# Substitutions in a minibinder against a DUF1858 protein

The target is a DUF1858 domain-containing protein from Bacillota.

Target sequence: MSKVLKLNESILELVTRHPEAVDIMAGLGFHDITKPGMLQTAGRFMTLSKGMKLKRIELETVRLAFEQHGFGIIE

Starting binder sequence: MLFGLDKRTQKLLEKLSEENPELKEQLEVYEKIVEKMGSKKESFEKLFQKRLEERLQVPVDDPSLEIMFVIWEMFEEIFKIEEEEANQ

Backbone model:
Amino acid sequence: MSKVLKLNESILELVTRHPEAVDIMAGLGFHDITKPGMLQTAGRFMTLSKGMKLKRIELETVRLAFEQHGFGIIE
Amino acid sequence: MLFGLDKRTQKLLEKLSEENPELKEQLEVYEKIVEKMGSKKESFEKLFQKRLEERLQVPVDDPSLEIMFVIWEMFEEIFKIEEEEANQ
């Protein structure tokens, strides 16, 4: 089954469907999202697109990390 | 609505919330959590005011997005304290 994520979906939705995304996001610098309280509050509104802007991370960096784990990215 | 903010900041948040439903919902979630902080509530309200001033004292392209980032930082501070207390 292919793993697909959308840059504009909430982090909570992403992690709920694909728990393995937690460690990938931590490696990219999104380590605070691994805290359960964060997922249920900020994770409802944060997205990868917003997080990339906040942390100033290039899309290609995010794409490579997720593609190495079998994810396809939809903008 | 957070009452620990100065009047100018509160008016700005009200205006932007009317224009941006996502910001409004994030503020509502944040307010509910801060109300549960008890004696720490005032400290978080002061920190929120300070962080908003720092982010908005220079021209920004999207004030609503910057405020959402401040709210994200406030969540990080709250859950950092809860994590520290759980480890004691």

All structures and binding effects here are computed rather than measured, and they may be mistaken.

## Where helices 2 and 4 meet the target

Trial 1 makes the substitution E22Y in the binder's helix 2, and it comes out far behind the starting design in the prediction. E22 forms a salt bridge with the target's K50, whereas the tyrosine variant cannot be placed on the target with confidence. Losing the negative charge, adding a bulky ring, or both could be responsible. The starting sequence remains the best design so far, the standard against which each trial is judged.

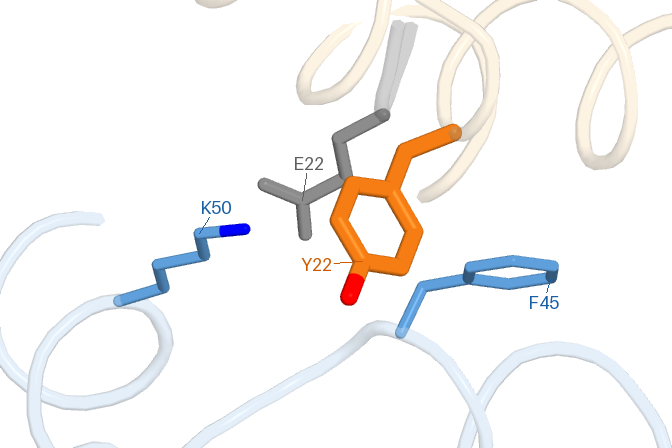
E22Y near the target's F45 and K50, with the old side chain in gray, the new one in orange and target residues in blue. Only one of the repeated predictions is pictured each time, with dashes for its possible hydrogen bonds; the text follows the consensus of the predictions, so the two can differ.

Trial 2, F79D in helix 4, comes out behind in the prediction. The phenylalanine covers the target's G37, M38 and T41, but aspartate reaches only M38. In helix 2, the binder's E25 loses its salt bridge with the target's R44, and V29 loses contact with the target's T41. A short, charged side chain seems a poor cover for this largely nonpolar patch, and F79 stays.

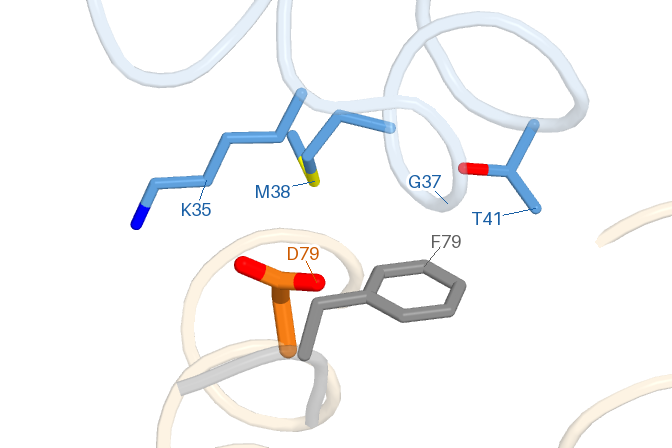
F79D with the target's K35, G37, M38 and T41.

In trial 3, E25D in helix 2 comes out level with the best design so far. Aspartate keeps the charge and still rests against the target's F45 but, one carbon shorter, no longer pairs with R44. The binder's W72 also loses contact with the target's M38. The salt bridge apparently adds little to predicted binding, and the substitution is not carried forward.

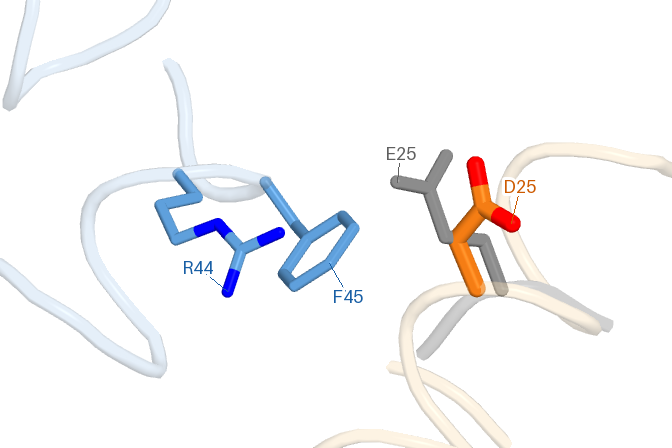
E25D beside the target's R44 and F45.

Trial 4 introduces F69K in helix 4, and the prediction puts it far behind. F69 lies against the target's K50 and L54, and with lysine there the model finds no reliable binding arrangement. Although the target's K50 ends in a charge, its hydrocarbon stem can pack against a ring. The substitution probably sacrifices that packing while bringing two positive charges together.

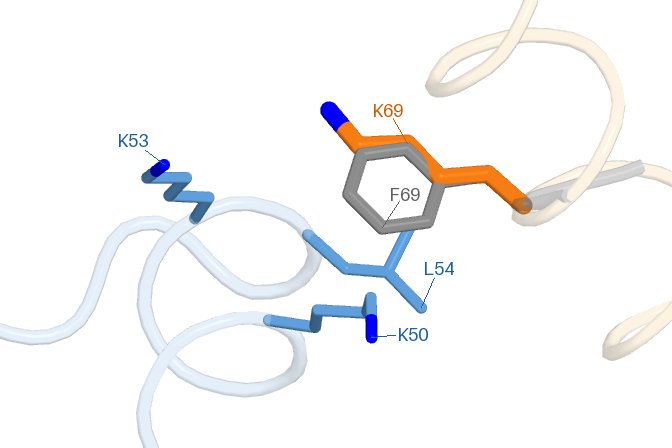
F69K, laid onto the earlier design's pose, with the target's K50, K53 and L54.

## The middle of the interface and its flanks

With W72F, trial 5 comes out ahead in the prediction and becomes the best design so far. Both rings, projecting from helix 4, touch the same target residues: I33, M38, A42, M46 and L54. The contacts alone therefore do not explain the gain. One possibility is that the smaller phenylalanine, which lacks tryptophan's polar NH group, settles more easily into this hydrophobic site.

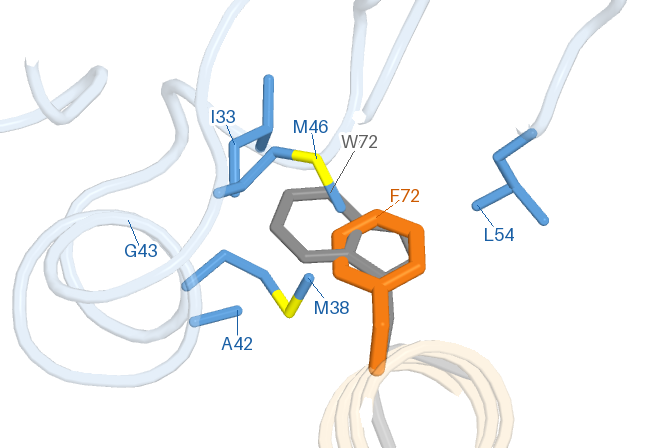
W72F among the target's I33, M38, A42, G43, M46 and L54.

Trial 6 tests L65W in helix 4, which comes out far behind in the prediction. Leucine touches the target's K50 alone, while tryptophan extends to K53 and L54 as well. However, the binder's F69 loses contact with the target's K50, and the bridge from E25 to the target's R44 disappears. The large ring may disturb the fit of its neighbors, so touching more of the target need not be an improvement. L65 is retained.

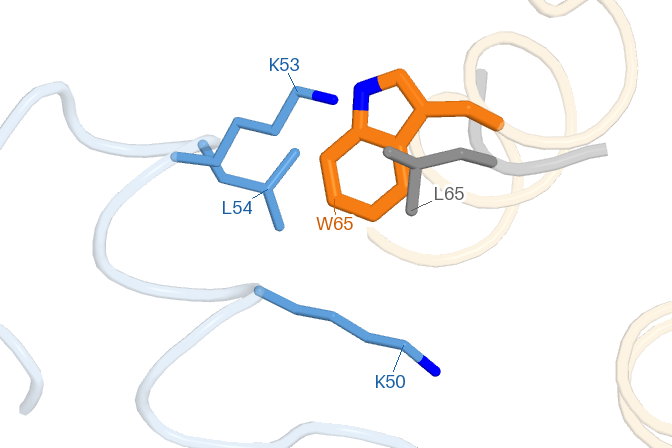
L65W with the target's K50, K53 and L54.

The prediction places trial 7, Q26V in helix 2, ahead. Like glutamine, valine packs against the target's F45, but it offers a wholly nonpolar surface, which plausibly suits the ring better. Helix 4 adjusts too: F69 gains the target's M46, E76 gains M38, and F72 gains F45 while giving up M38 and L54. The salt bridge between the binder's E83 and the target's K35 is lost. V26 joins F72 in the best design so far.

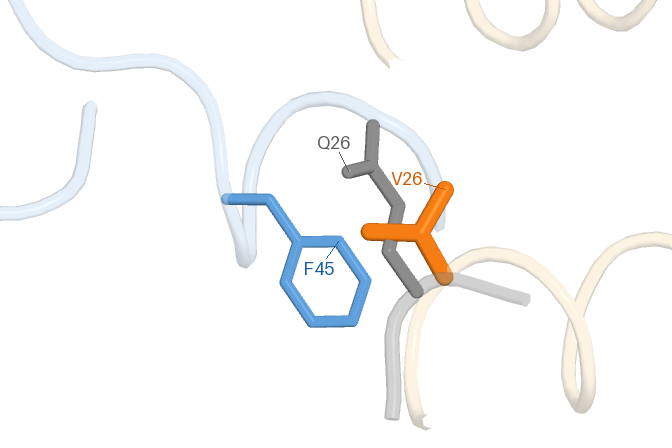
Q26V against the target's F45.

Trial 8, L65E, comes out behind in the prediction. Glutamate trades leucine's packing on the target's K50 for contact and a salt bridge with K53, and the binder's F69 loses its contact with the target's M46. The new charge pair seems not to repay the lost packing. Together with L65W, this suggests that position 65 suits a nonpolar side chain of moderate size.

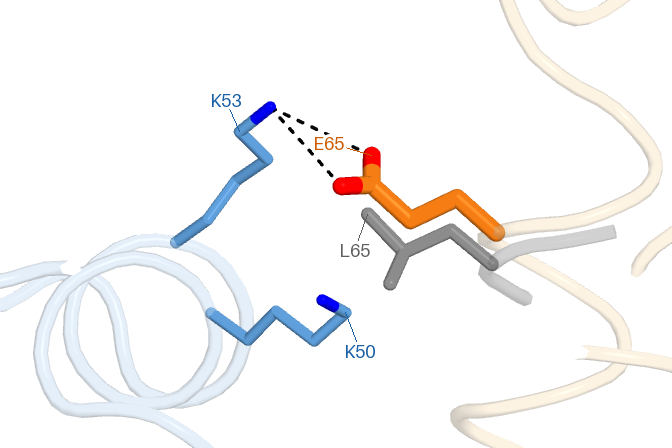
L65E near the target's K50 and K53.

## Across the binding face and its margins

Trial 9 combines F72L+E76Q+F79Q in helix 4 and comes out far behind in the prediction. F72 touches the target's A42, F45 and M46, of which leucine keeps only A42. Q76 removes a negative charge near the target's D32 and loses that contact, while keeping M38. Q79 holds the target's G37 and M38 but loses T41, as does the binder's V29. Thinner packing may outweigh any relief of repulsion, although no single substitution can be blamed.

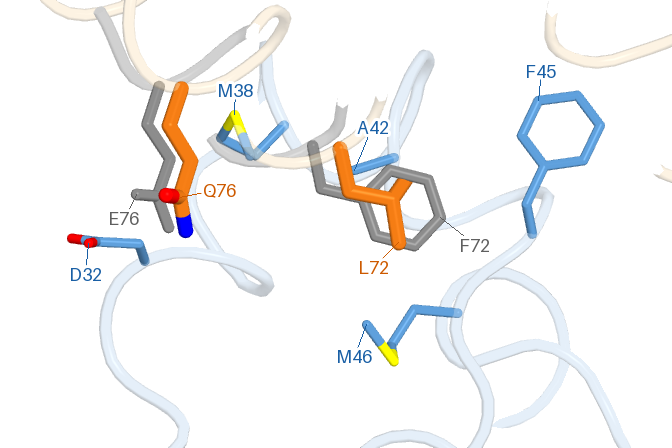
F72L and E76Q with the target's D32, M38, A42, F45 and M46.

Trial 10, E22R+E25I+E76K, also falls far behind in the prediction, and no dependable model of the complex emerges. In the best design so far, E22 pairs with the target's K50, E25 rests on F45, and E76 sits by D32 and M38. Lysine at 76 could in principle attract the target's D32, while arginine at 22 could repel K50. The result fits a need for E22, as trial 1 does, but the three effects cannot be separated.

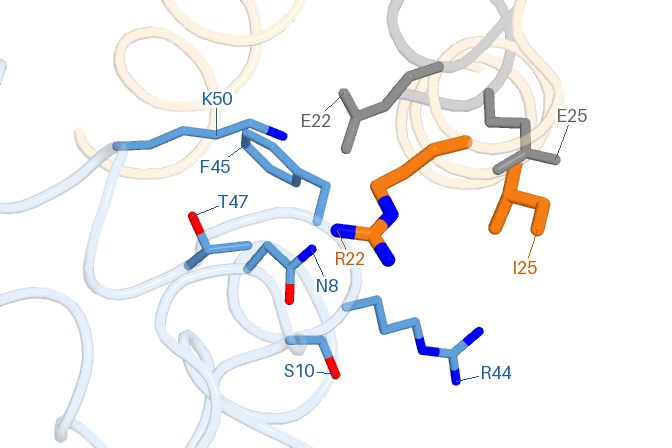
E22R and E25I with the target's N8, S10, R44, F45, T47 and K50.

R55E, in trial 11, leaves the prediction about level. This arginine in the binder's helix 3 only grazes the target's L54, and glutamate makes no lasting contact. The charge reversal probably matters little because the position is so peripheral, and it is not adopted.

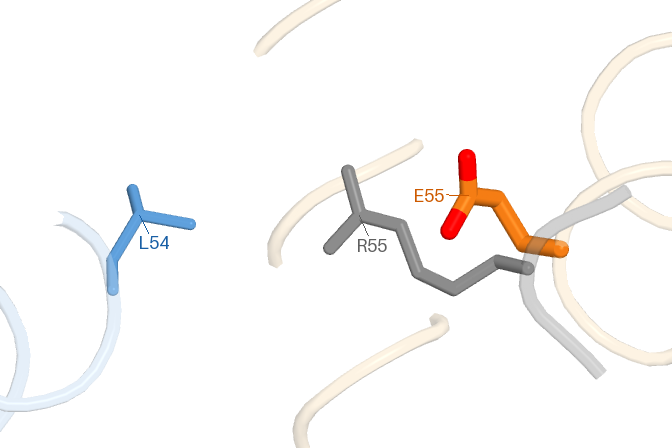
R55E near the target's L54.

Trial 12 brings together E25M+L65Q+F79L, and the variant comes out far behind in the prediction. M25 still packs on the target's F45, but Q65 leaves K50 and merely brushes K53. L79 keeps the target's M38 and exchanges G37 and T41 for D32 and K35.

Elsewhere, the binder's F69 trades the target's M46 for K53, F75 loses T41, and E76 leaves M38 and forms a salt bridge with the target's K55. The binder's E83 also approaches the like-charged D32 of the target. Helix 4 appears to shift away from its nonpolar contacts, though the substitution responsible is not isolated.

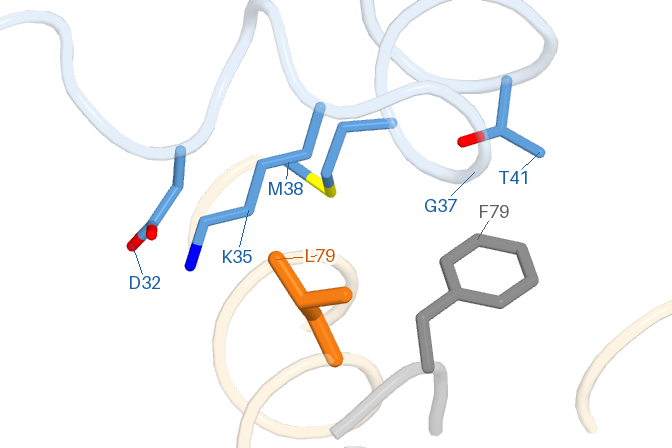
F79L with the target's D32, K35, G37, M38 and T41.

## The aromatic face of helix 4 and its surroundings

In trial 13, the prediction leaves F69V far behind. Phenylalanine spans the target's M46, K50 and L54, whereas valine reaches only L54, and the binder's V29 loses the target's T41. New contacts form, a salt bridge from the binder's D62 to the target's K53 and packing of L65 on the target's L54, but they do not make up the difference. Since valine is nonpolar too, position 69 seems to need the reach of a ring as well as hydrophobicity.

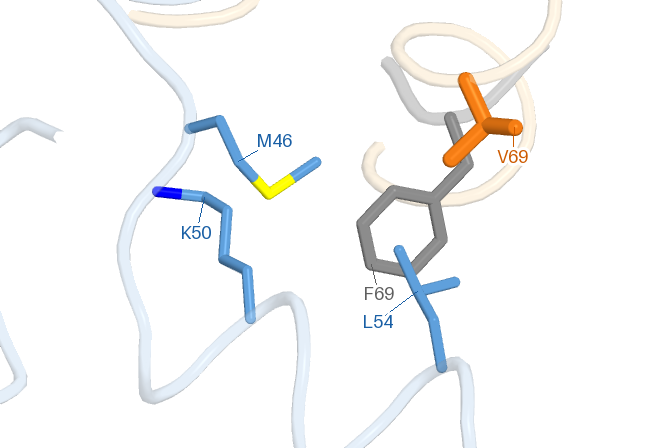
F69V with the target's M46, K50 and L54.

Trial 14, T9L+V58K+F75Y, comes out ahead in the prediction, and all three substitutions are carried forward. Position 9 in helix 1 and position 58 in a loop make no persistent target contact before or after. In helix 4, Y75 packs on the target's M38, T41 and A42, just as F75 does. The contacts do not account for the improvement, which could arise from the added hydroxyl or from effects on the binder's own fold. None of the three can be credited alone.

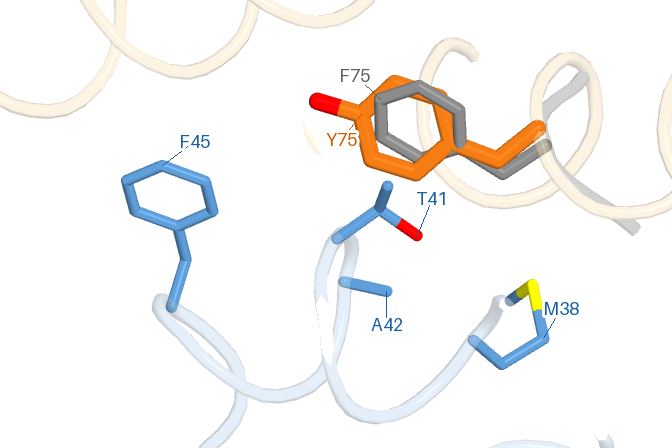
F75Y with the target's M38, T41, A42 and F45.

Trial 15 places V29K in helix 2, and it comes out level with the best design so far. Valine's packing on the target's T41 and F45 gives way to a positive charge near the target's R44. The binder's E25 and F72 also lose the target's F45, but M68 and I71 take up contact with it, and F72 gains the target's I33. This repacking may offset the losses. With no predicted advantage to lysine, V29 stays.

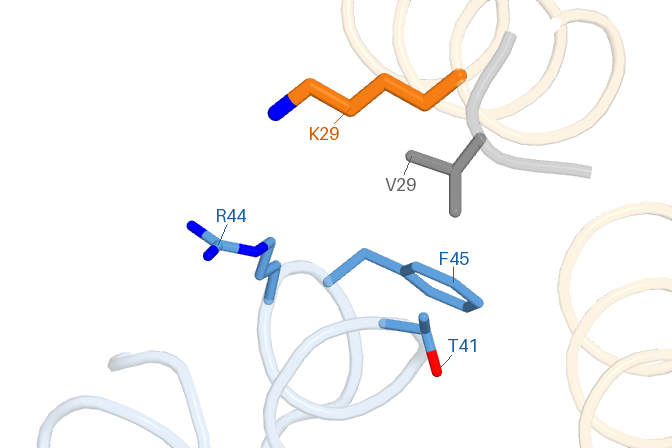
V29K near the target's T41, R44 and F45.

For trial 16, F72D, the prediction falls far behind. Phenylalanine nestles against the target's A42, F45 and M46, while the aspartate variant yields no trustworthy placement. Burying a carboxylate among nonpolar groups is costly, and that cost, together with the loss of the ring, is the likely explanation. F72 is kept.

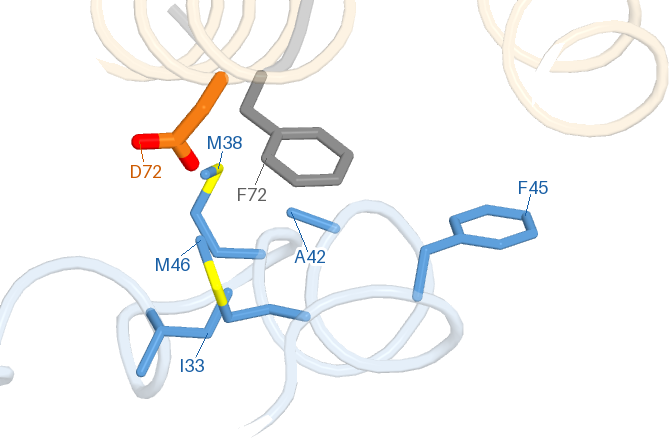
F72D, laid onto the earlier design's pose, with the target's I33, M38, A42, F45 and M46.

## The complete interface

The best design overall is that of trial 14, which carries T9L+Q26V+V58K+W72F+F75Y. It comes out far ahead of the starting design in the prediction, and its interface is modelled with confidence.

Final binder sequence: MLFGLDKRLQKLLEKLSEENPELKEVLEVYEKIVEKMGSKKESFEKLFQKRLEERLQKPVDDPSLEIMFVIFEMYEEIFKIEEEEANQ

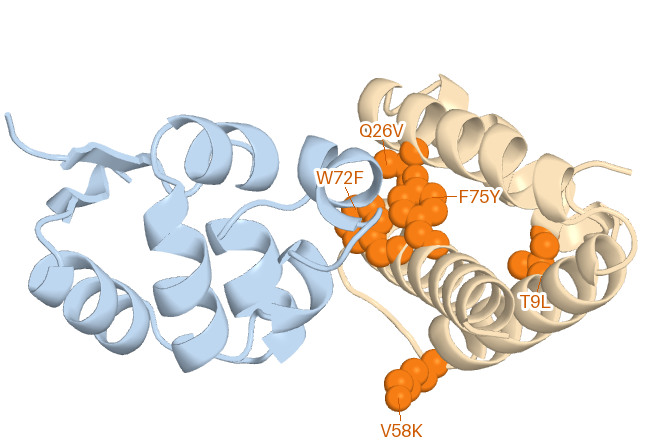
The whole final complex, with the target in pale blue, the binder in pale orange and the side chains that differ from the start as orange spheres.

The predictions favor a row of aromatic side chains along the binder's helix 4. F69 covers the target's M46, K50 and L54, and F72 meets A42, F45 and M46, where it is preferred to tryptophan. Y75 lies on the target's M38, T41 and A42, though its advantage over phenylalanine is not isolated, and F79 covers G37, M38 and T41. Beside this row, the favored residues are a moderately sized nonpolar L65 against the target's K50, a small nonpolar V26 against F45, and an acidic E22 paired with K50.

Binder positions 25, 29 and 55 each tolerate the single substitution tested. E76 remains near the target's D32 despite their like charges, but it is never changed alone, so its best side chain is unresolved. The predictions argue against putting charges at 69, 72 or 79, shrinking 69, placing a bulky ring at 22 or 65, and giving up nonpolar packing at 65 to gain a salt bridge.